Side-chain changes in a minibinder against ribosome maturation factor RimP

The binder covered a surface of Bacteroidota RimP made up largely of loops and short stretches of strand, together with the target's C-terminal tail. The structures and the effect of each change came from computational prediction, not from measurement.

Target sequence: MITKERILELAQEHLKDSPRFLVELRVTSDNQIELFIDGDENVSIDECVDLSRHIEFSLDRETEDFALSVSSAGLDLPLKFIRQYPKYIGENFLLKLKSGEQLLVRLEKVSEQEITVVPLGLNPNAKKGTQKKYIQGTPLNLTLDLIEESKIEITF

Starting binder sequence (71 residues): MTLEEFFEKLFEEFGKVFAKQGVSTEEEREAFRAAFEEDPSVLKTIYKSMKESSEDQRKVLDLYREYAKDQ

Structure prediction before any mutation:
């Protein structure tokens, strides 16, 4: 029987005592299984494949159909845990606060349950590709409980 | 690094990713390079297609940043 609890158990068995950790697990009633992992450093495709194989092997005795996807967290998944933030110091984030306010920011510091960010506004004098695109605002300290959603914002 | 060095490394390491995005022939690669010269943000599609590997996403970003440093 494929349950969220069973998949969680298998994932944590594989990830135990490693620099990788589960961020999100989705299991639908038709056995669509999505796992998202993150790490103290960036996650390789091989690490996702290894976890996928561990779970699929453990489910081989089941007669149920399922679809399993293991991905790294980050660009497409909001950050949930303070442990995810340190490797992204210096990167830009799009924050949605519980107040409803949205901010584009740069991550400057991470502490136990708090981040320090610098708000970024568009620079009206920027030439395309030749000047800083953003004007920096006054640094803010935000506890994670004030943030509804936090996503990495990558600019090329 | 130079633009030519950047694309040489990019296609060498991520050629399969580019092929999945419809960029595999020499003509298609030249078209992508031309699009990149007009707007580097065309790389964002390639970057997003690597969602299963944040390590590979970081490699693309670092390679771009190394190229952009010399521009």
């Amino acid at each position: 029987m494929i349950t969220k609890e069973r998949i969680l158990e298998l994932a944590q068995e594989h990830l135990k005592d490693s620099p990788r950790f589960l961020v999100e697990l989705r299991v639908t009633s038709d056995n669509q299984i999505e796992l998202f992992i993150d790490g103290d450093e960036n996650v390789s495709i091989d690490e996702c494949v290894d976890l996928s194989r561990h779970i699929e092997f453990s489910l081989d005795r089941e007669t149920e159909d399922f679809a399993l996807s293991v991905s790294s967290a980050g660009l497409d998944l909001p950050l949930k845990f303070i442990r995810q933030y340190p490797k992204y110091i210096g990167e830009n984030f799009l924050l949605k606060l519980k107040s409803g306010e949205q901010l584009l920011v740069r991550l400057e510091k991470v502490s136990e349950q708090e981040i320090t960010v610098v708000p970024l506004g568009l620079n009206p004098n920027a030439k395309k590709g030749t000047q800083k695109k953003y004007i920096q605002g006054t640094p803010l300290n935000l506890t994670l409980d004030l943030i509804e959603e936090s996503k990495i914002e990558i600019t090329f | 690094m130079t633009l030519e060095e950047f694309f040489e490394k990019l296609f060498e390491e991520f050629g399969k990713v580019f092929a999945k995005q419809g960029v595999s022939t020499e003509e298609e690669r030249e078209a992508f390079r031309a699009a990149f010269e007009e707007d580097p943000s065309v790389l964002k599609t390639i970057y997003k297609s690597m969602k299963e590997s944040s390590e590979d996403q970081r490699k693309v970003l670092d390679l771009y940043r190394e190229y952009a440093k010399d521009q």

In the starting model, the binder's third and fourth helices gathered around target Phe156, while the loop between them and the start of the fourth helix met target Val43 and Ser72. Each variant was made from, and compared with, the best design so far, called the parent sequence.

(1) With L43A, the binder was predicted to bind the target less readily. Leu43, in the third helix, had rested against target Phe156, and the alanine variant could not be placed reliably on the target. A methyl group was probably too small to cover the aromatic ring.

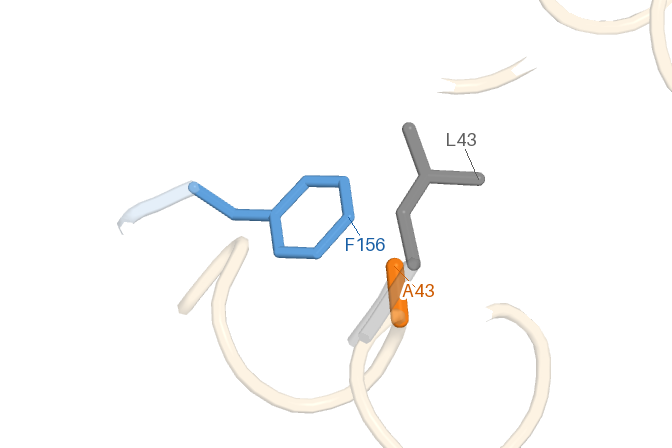
L43A beside target Phe156, with the old side chain in gray, the new one in orange and target residues in blue. Each close-up shows one of several predicted models, with close polar atoms joined by dashes; the description keeps to bonds found in a majority of the models.

(2) Under K51E/S54K, predicted binding was worse. Both binder residues had hydrogen-bonded through their backbones to target Ser72, and Ser54, at the start of the fourth helix, also to the backbone of target Val43. No dependable complex emerged, so the charge reversal in the loop and the longer side chain at 54 could not be judged separately.

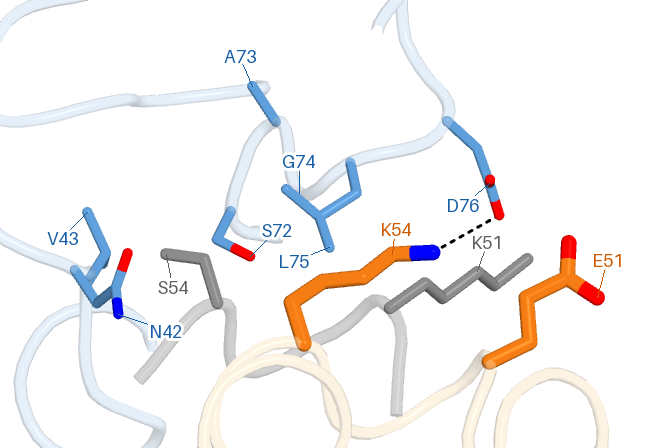
S54K and K51E near target Val43, Ser72 and Leu75.

(3) Computed binding after Y47W/Y64F was about the same, and the parent sequence was retained. Trp47, in the third helix, kept the tyrosine's contacts with target Leu75, Ile154 and Phe156, and Phe64, in the fourth, still touched Phe156. Binder Lys44 gained a hydrogen bond to the target, while Ser53 and Ser54 each lost one. Both sites apparently accepted other aromatic rings.

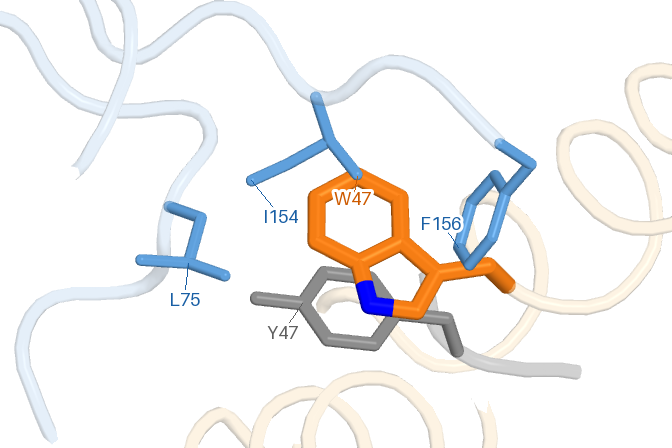
Y47W beside target Leu75, Ile154 and Phe156.

(4) In the E38K/L43Q/Y47Q variant, the modelled interaction was greatly weakened, and the binder's placement became uncertain. Glu38, in the second helix, had only grazed target Lys128, whereas Leu43 and Tyr47 had lain against the hydrophobic patch around target Phe156. Two polar amides probably suited that patch poorly, although the charge reversal may also have contributed.

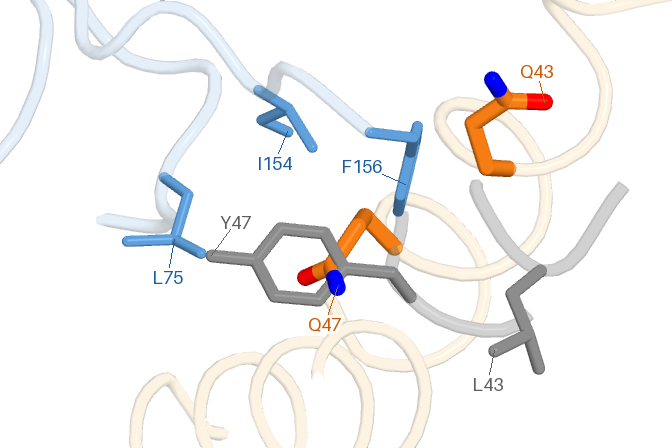
Y47Q and L43Q with target Leu75, Ile154 and Phe156.

(5) K44T/K51D/L61Y lowered the binder's predicted affinity. In the parent sequence, Lys44 touched target Phe156, the Lys51 backbone bonded to target Ser72, and Leu61, in the fourth helix, met target Ile154 and Phe156. The variant had no well-defined binding position, and the loss could not be assigned to any one change.

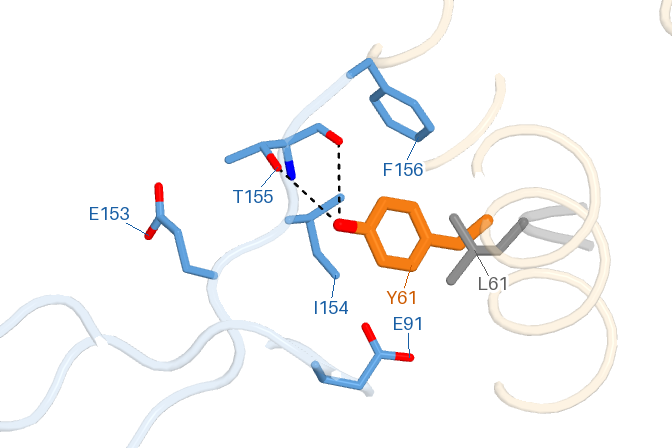
L61Y among target Glu91, Ile154 and Phe156.

(6) Carrying L43Q alone, the binder was expected to bind less readily. The leucine's contact with target Phe156 gave way to an arrangement too uncertain to interpret. Glutamine is roughly as large as leucine but polar, so this result and variant 1 together suggested that the position needed some nonpolar bulk.

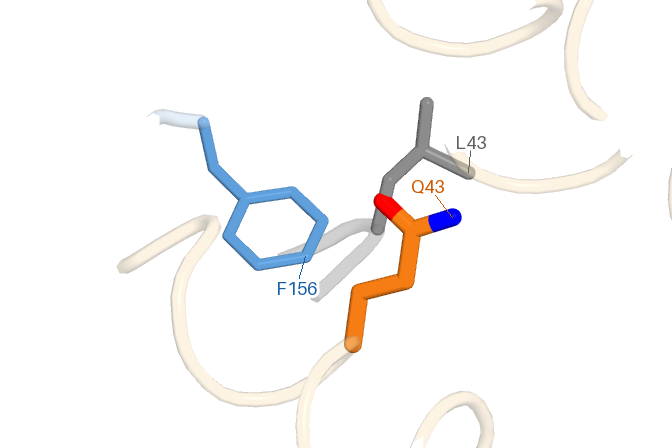
L43Q beside target Phe156.

(7) Under Y47F, modelled binding was better, and the variant became the parent sequence. Phe47 met target Leu75, Ile154 and Phe156, as tyrosine had. Binder Gln57 gained a hydrogen bond to the Leu75 backbone, while Ser53 lost one to the backbone of target Ile45. Removing the hydroxyl may have let the ring settle more comfortably into its nonpolar surroundings.

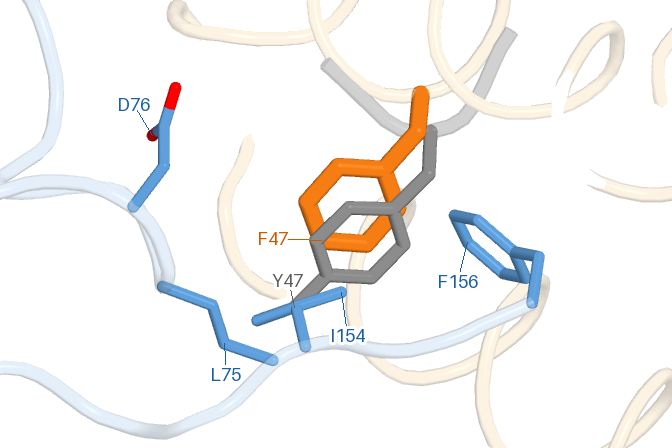
Y47F with target Leu75, Asp76, Ile154 and Phe156.

(8) Predicted binding after K51E/S54Y/E55K was much weaker, with no trustworthy model of the complex. The three original residues had formed backbone hydrogen bonds with target Ser72 or Val43, and Glu55 had also lain against target Asn42 and Ser44. Tyrosine may have crowded this close approach of the chains, but K51E, shared with variant 2, was also a possible cause.

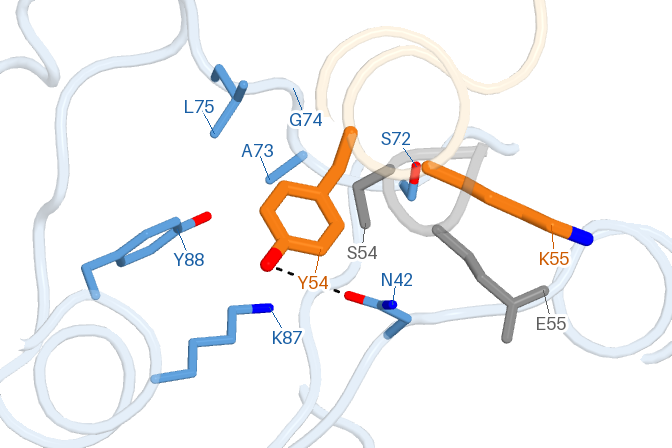
S54Y and E55K near target Asn42, Ser72 and Leu75.

(9) In the E52H/S54N variant, the computed interaction was strengthened, and both changes were carried forward. In the loop, Glu52 had touched target Ile45, whereas His52 hydrogen-bonded to target Ser71. Asn54 kept the serine's bonds to target Val43 and Ser72, added bonds to Asp38 and the Ala73 backbone, and nestled against Asn42, Gly74 and Leu75. Its short amide, both donor and acceptor, seemed well matched to this polar site, although neither change was tested alone.

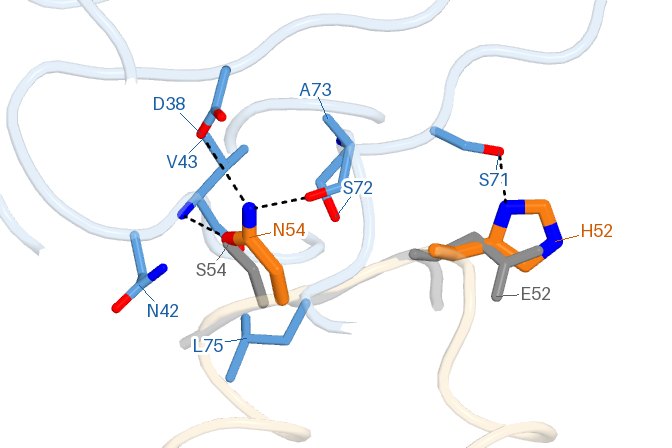
S54N and E52H among target Asp38, Val43, Ser71, Ser72 and Ala73.

(10) Q57Y sharply reduced the binder's predicted affinity. Gln57, in the fourth helix, had hydrogen-bonded to the backbone of target Leu75, whereas tyrosine merely leaned on that residue. Binder Asn54 and Arg58 also lost contact with Leu75, and Phe47 with target Asp76, despite a few new contacts elsewhere. The ring probably both removed a useful bond and displaced its neighbors.

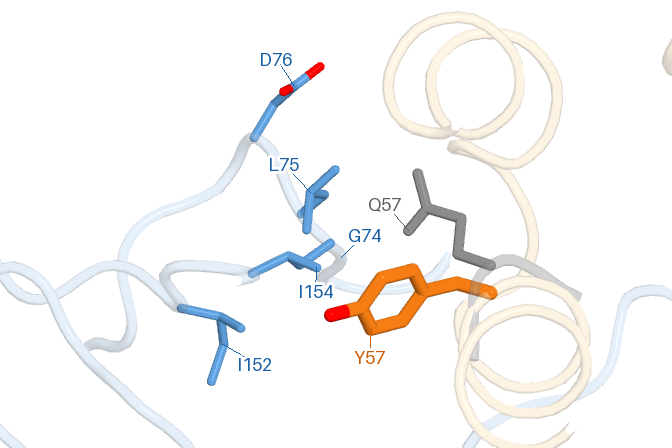
Q57Y near target Gly74, Leu75, Asp76 and Ile154.

(11) Given K48H/E55R/L61F, the binder was predicted to bind more readily, and this became the parent sequence. Lys48, in the third helix, had scarcely reached target Asp76, but histidine lay against it and formed a hydrogen bond. Phe61 spanned target Ile154 and Phe156, where leucine had by then touched only Phe156. Arg55 kept the glutamate's contacts, and binder Arg58 gained hydrogen bonds to target Asn42 and the Lys87 backbone. The benefit could not be apportioned among the three changes.

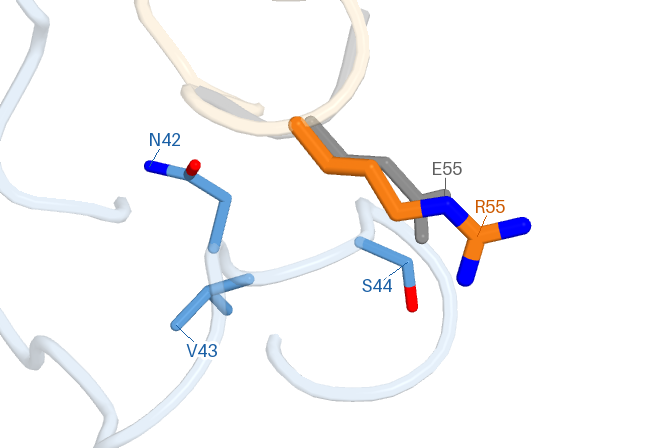
E55R beside target Asn42, Val43 and Ser44.

(12) Under R58F, expected binding was worse. Arg58, in the fourth helix, had formed a salt bridge with target Glu91 and hydrogen bonds to Asn42 and the Lys87 backbone. Phenylalanine still touched target Leu75, Tyr88 and Glu91 but could make none of those bonds, and binder Asn54 lost its own bond to Asn42. Nonpolar contact apparently could not replace the charged group.

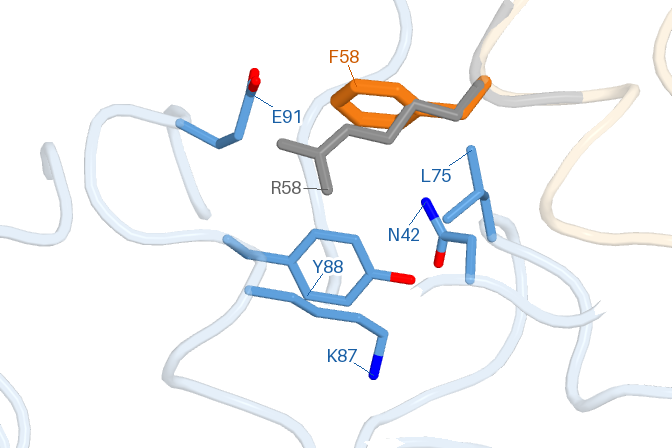
R58F among target Asn42, Leu75, Lys87, Tyr88 and Glu91.

(13) Modelled binding after K51L/N54Q/Y64N was far weaker, and no clear binding arrangement was found. Lys51 had only brushed target Ser72, and Tyr64 had touched target Phe156, but Asn54 had bonded to target Asp38, Asn42, Val43, Ser72 and Ala73. Glutamine's extra methylene may have put the amide out of register, though the other changes could have shared responsibility.

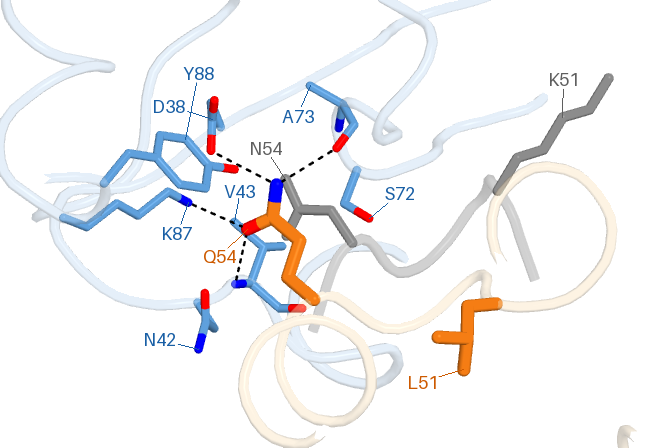
N54Q and K51L near target Asp38, Asn42, Val43, Ser72 and Ala73.

(14) In the K44I/R55Y/R58N variant, the predicted interaction was severely weakened, leaving the complex poorly defined. Lys44 had contacted target Phe156, and Arg55 target Asn42, Val43 and Ser44. Asparagine at 58, short and neutral, could not reproduce the salt bridge to target Glu91. That loss was consistent with variant 12, but was not isolated here.

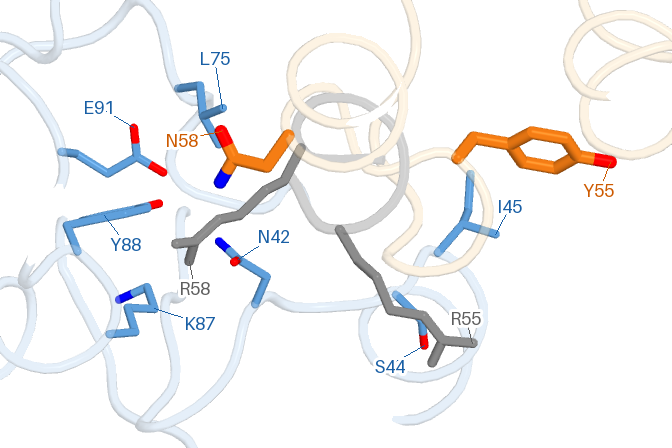
R58N and R55Y laid onto the parent's pose, near target Asn42, Ser44, Lys87 and Glu91.

(15) Y64F left the binder's computed affinity essentially unchanged, and the parent sequence stayed. Phenylalanine rested against target Phe156 just as tyrosine had. As variant 3 had suggested, the hydroxyl at this position seemed to contribute little.

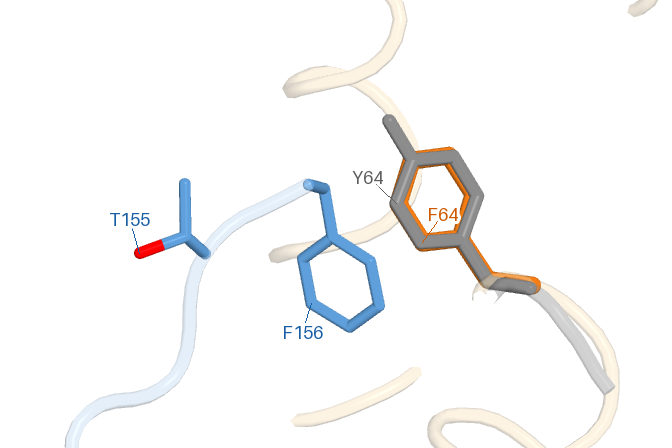
Y64F beside target Thr155 and Phe156.

(16) With P40I/L43V/Y64A, the binder was predicted to bind about as before, and the changes were not kept. All three positions still touched target Phe156. Binder Lys44 and Phe47 lost contact with that ring and His48 lost its bond to target Asp76, while Arg65 reached Phe156 and Phe61 reached target Leu75. The cluster appeared able to rearrange around different nonpolar side chains.

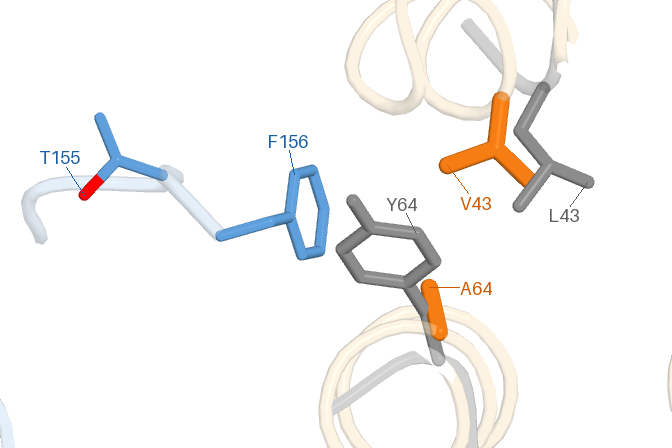
Y64A and L43V beside target Thr155 and Phe156.

(17) Under F47N/N54S, predicted binding was much worse. Asn47 touched only target Phe156, giving up the phenylalanine's contacts with Leu75 and Ile154. Ser54 retained the bonds to target Val43 and Ser72 but not those to Asp38, Asn42 and Ala73. A hydrophobic contact and a polar network were thus diminished together, and both probably contributed.

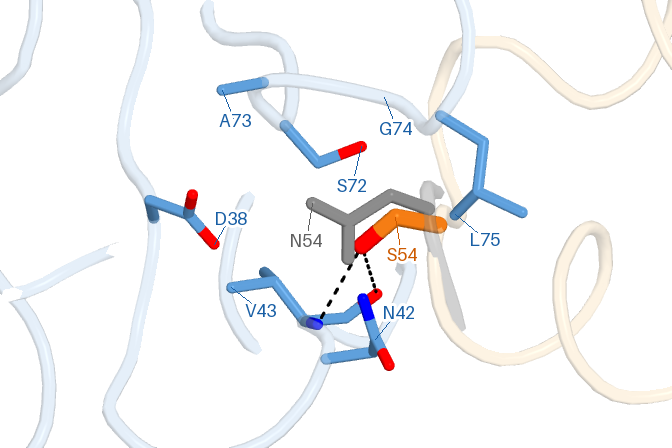
N54S among target Asp38, Asn42, Val43, Ser72 and Ala73.

The best design overall was variant 11, which carried Y47F/K48H/E52H/S54N/E55R/L61F. It was predicted to bind far better than the starting binder, and its interface was modelled with confidence.

Final binder sequence: MTLEEFFEKLFEEFGKVFAKQGVSTEEEREAFRAAFEEDPSVLKTIFHSMKHSNRDQRKVFDLYREYAKDQ

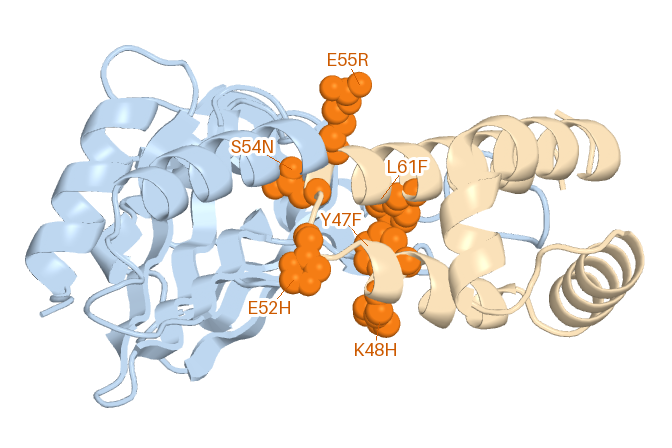
The final complex, with the target in pale blue, the binder in pale orange and side chains that differ from the start as orange spheres.

Against target Leu75, Ile154 and Phe156, the predictions favored nonpolar side chains. Binder position 47 did best with phenylalanine, while both variants placing an amide there fared badly. Position 43 suited leucine, tolerated valine alongside other changes, and suffered with alanine or glutamine. Phenylalanine at 61 belonged to an improved combination, and position 64 was comparatively permissive.

Along the target's polar loops, the predictions favored hydrogen-bonding groups of the right reach: asparagine at 54 for target Asp38, Asn42 and the nearby backbone, glutamine at 57 for the Leu75 backbone, and arginine at 58 for Glu91, Asn42 and the Lys87 backbone. Histidines at 48 and 52, facing target Asp76 and Ser71, and arginine at 55 were supported only in combination. The changes to avoid were the aromatic replacements tried at 57 and 58 and, less certainly, side chains longer than asparagine at 54 or any replacement of Lys51, which appeared only in combinations with weaker predicted binding.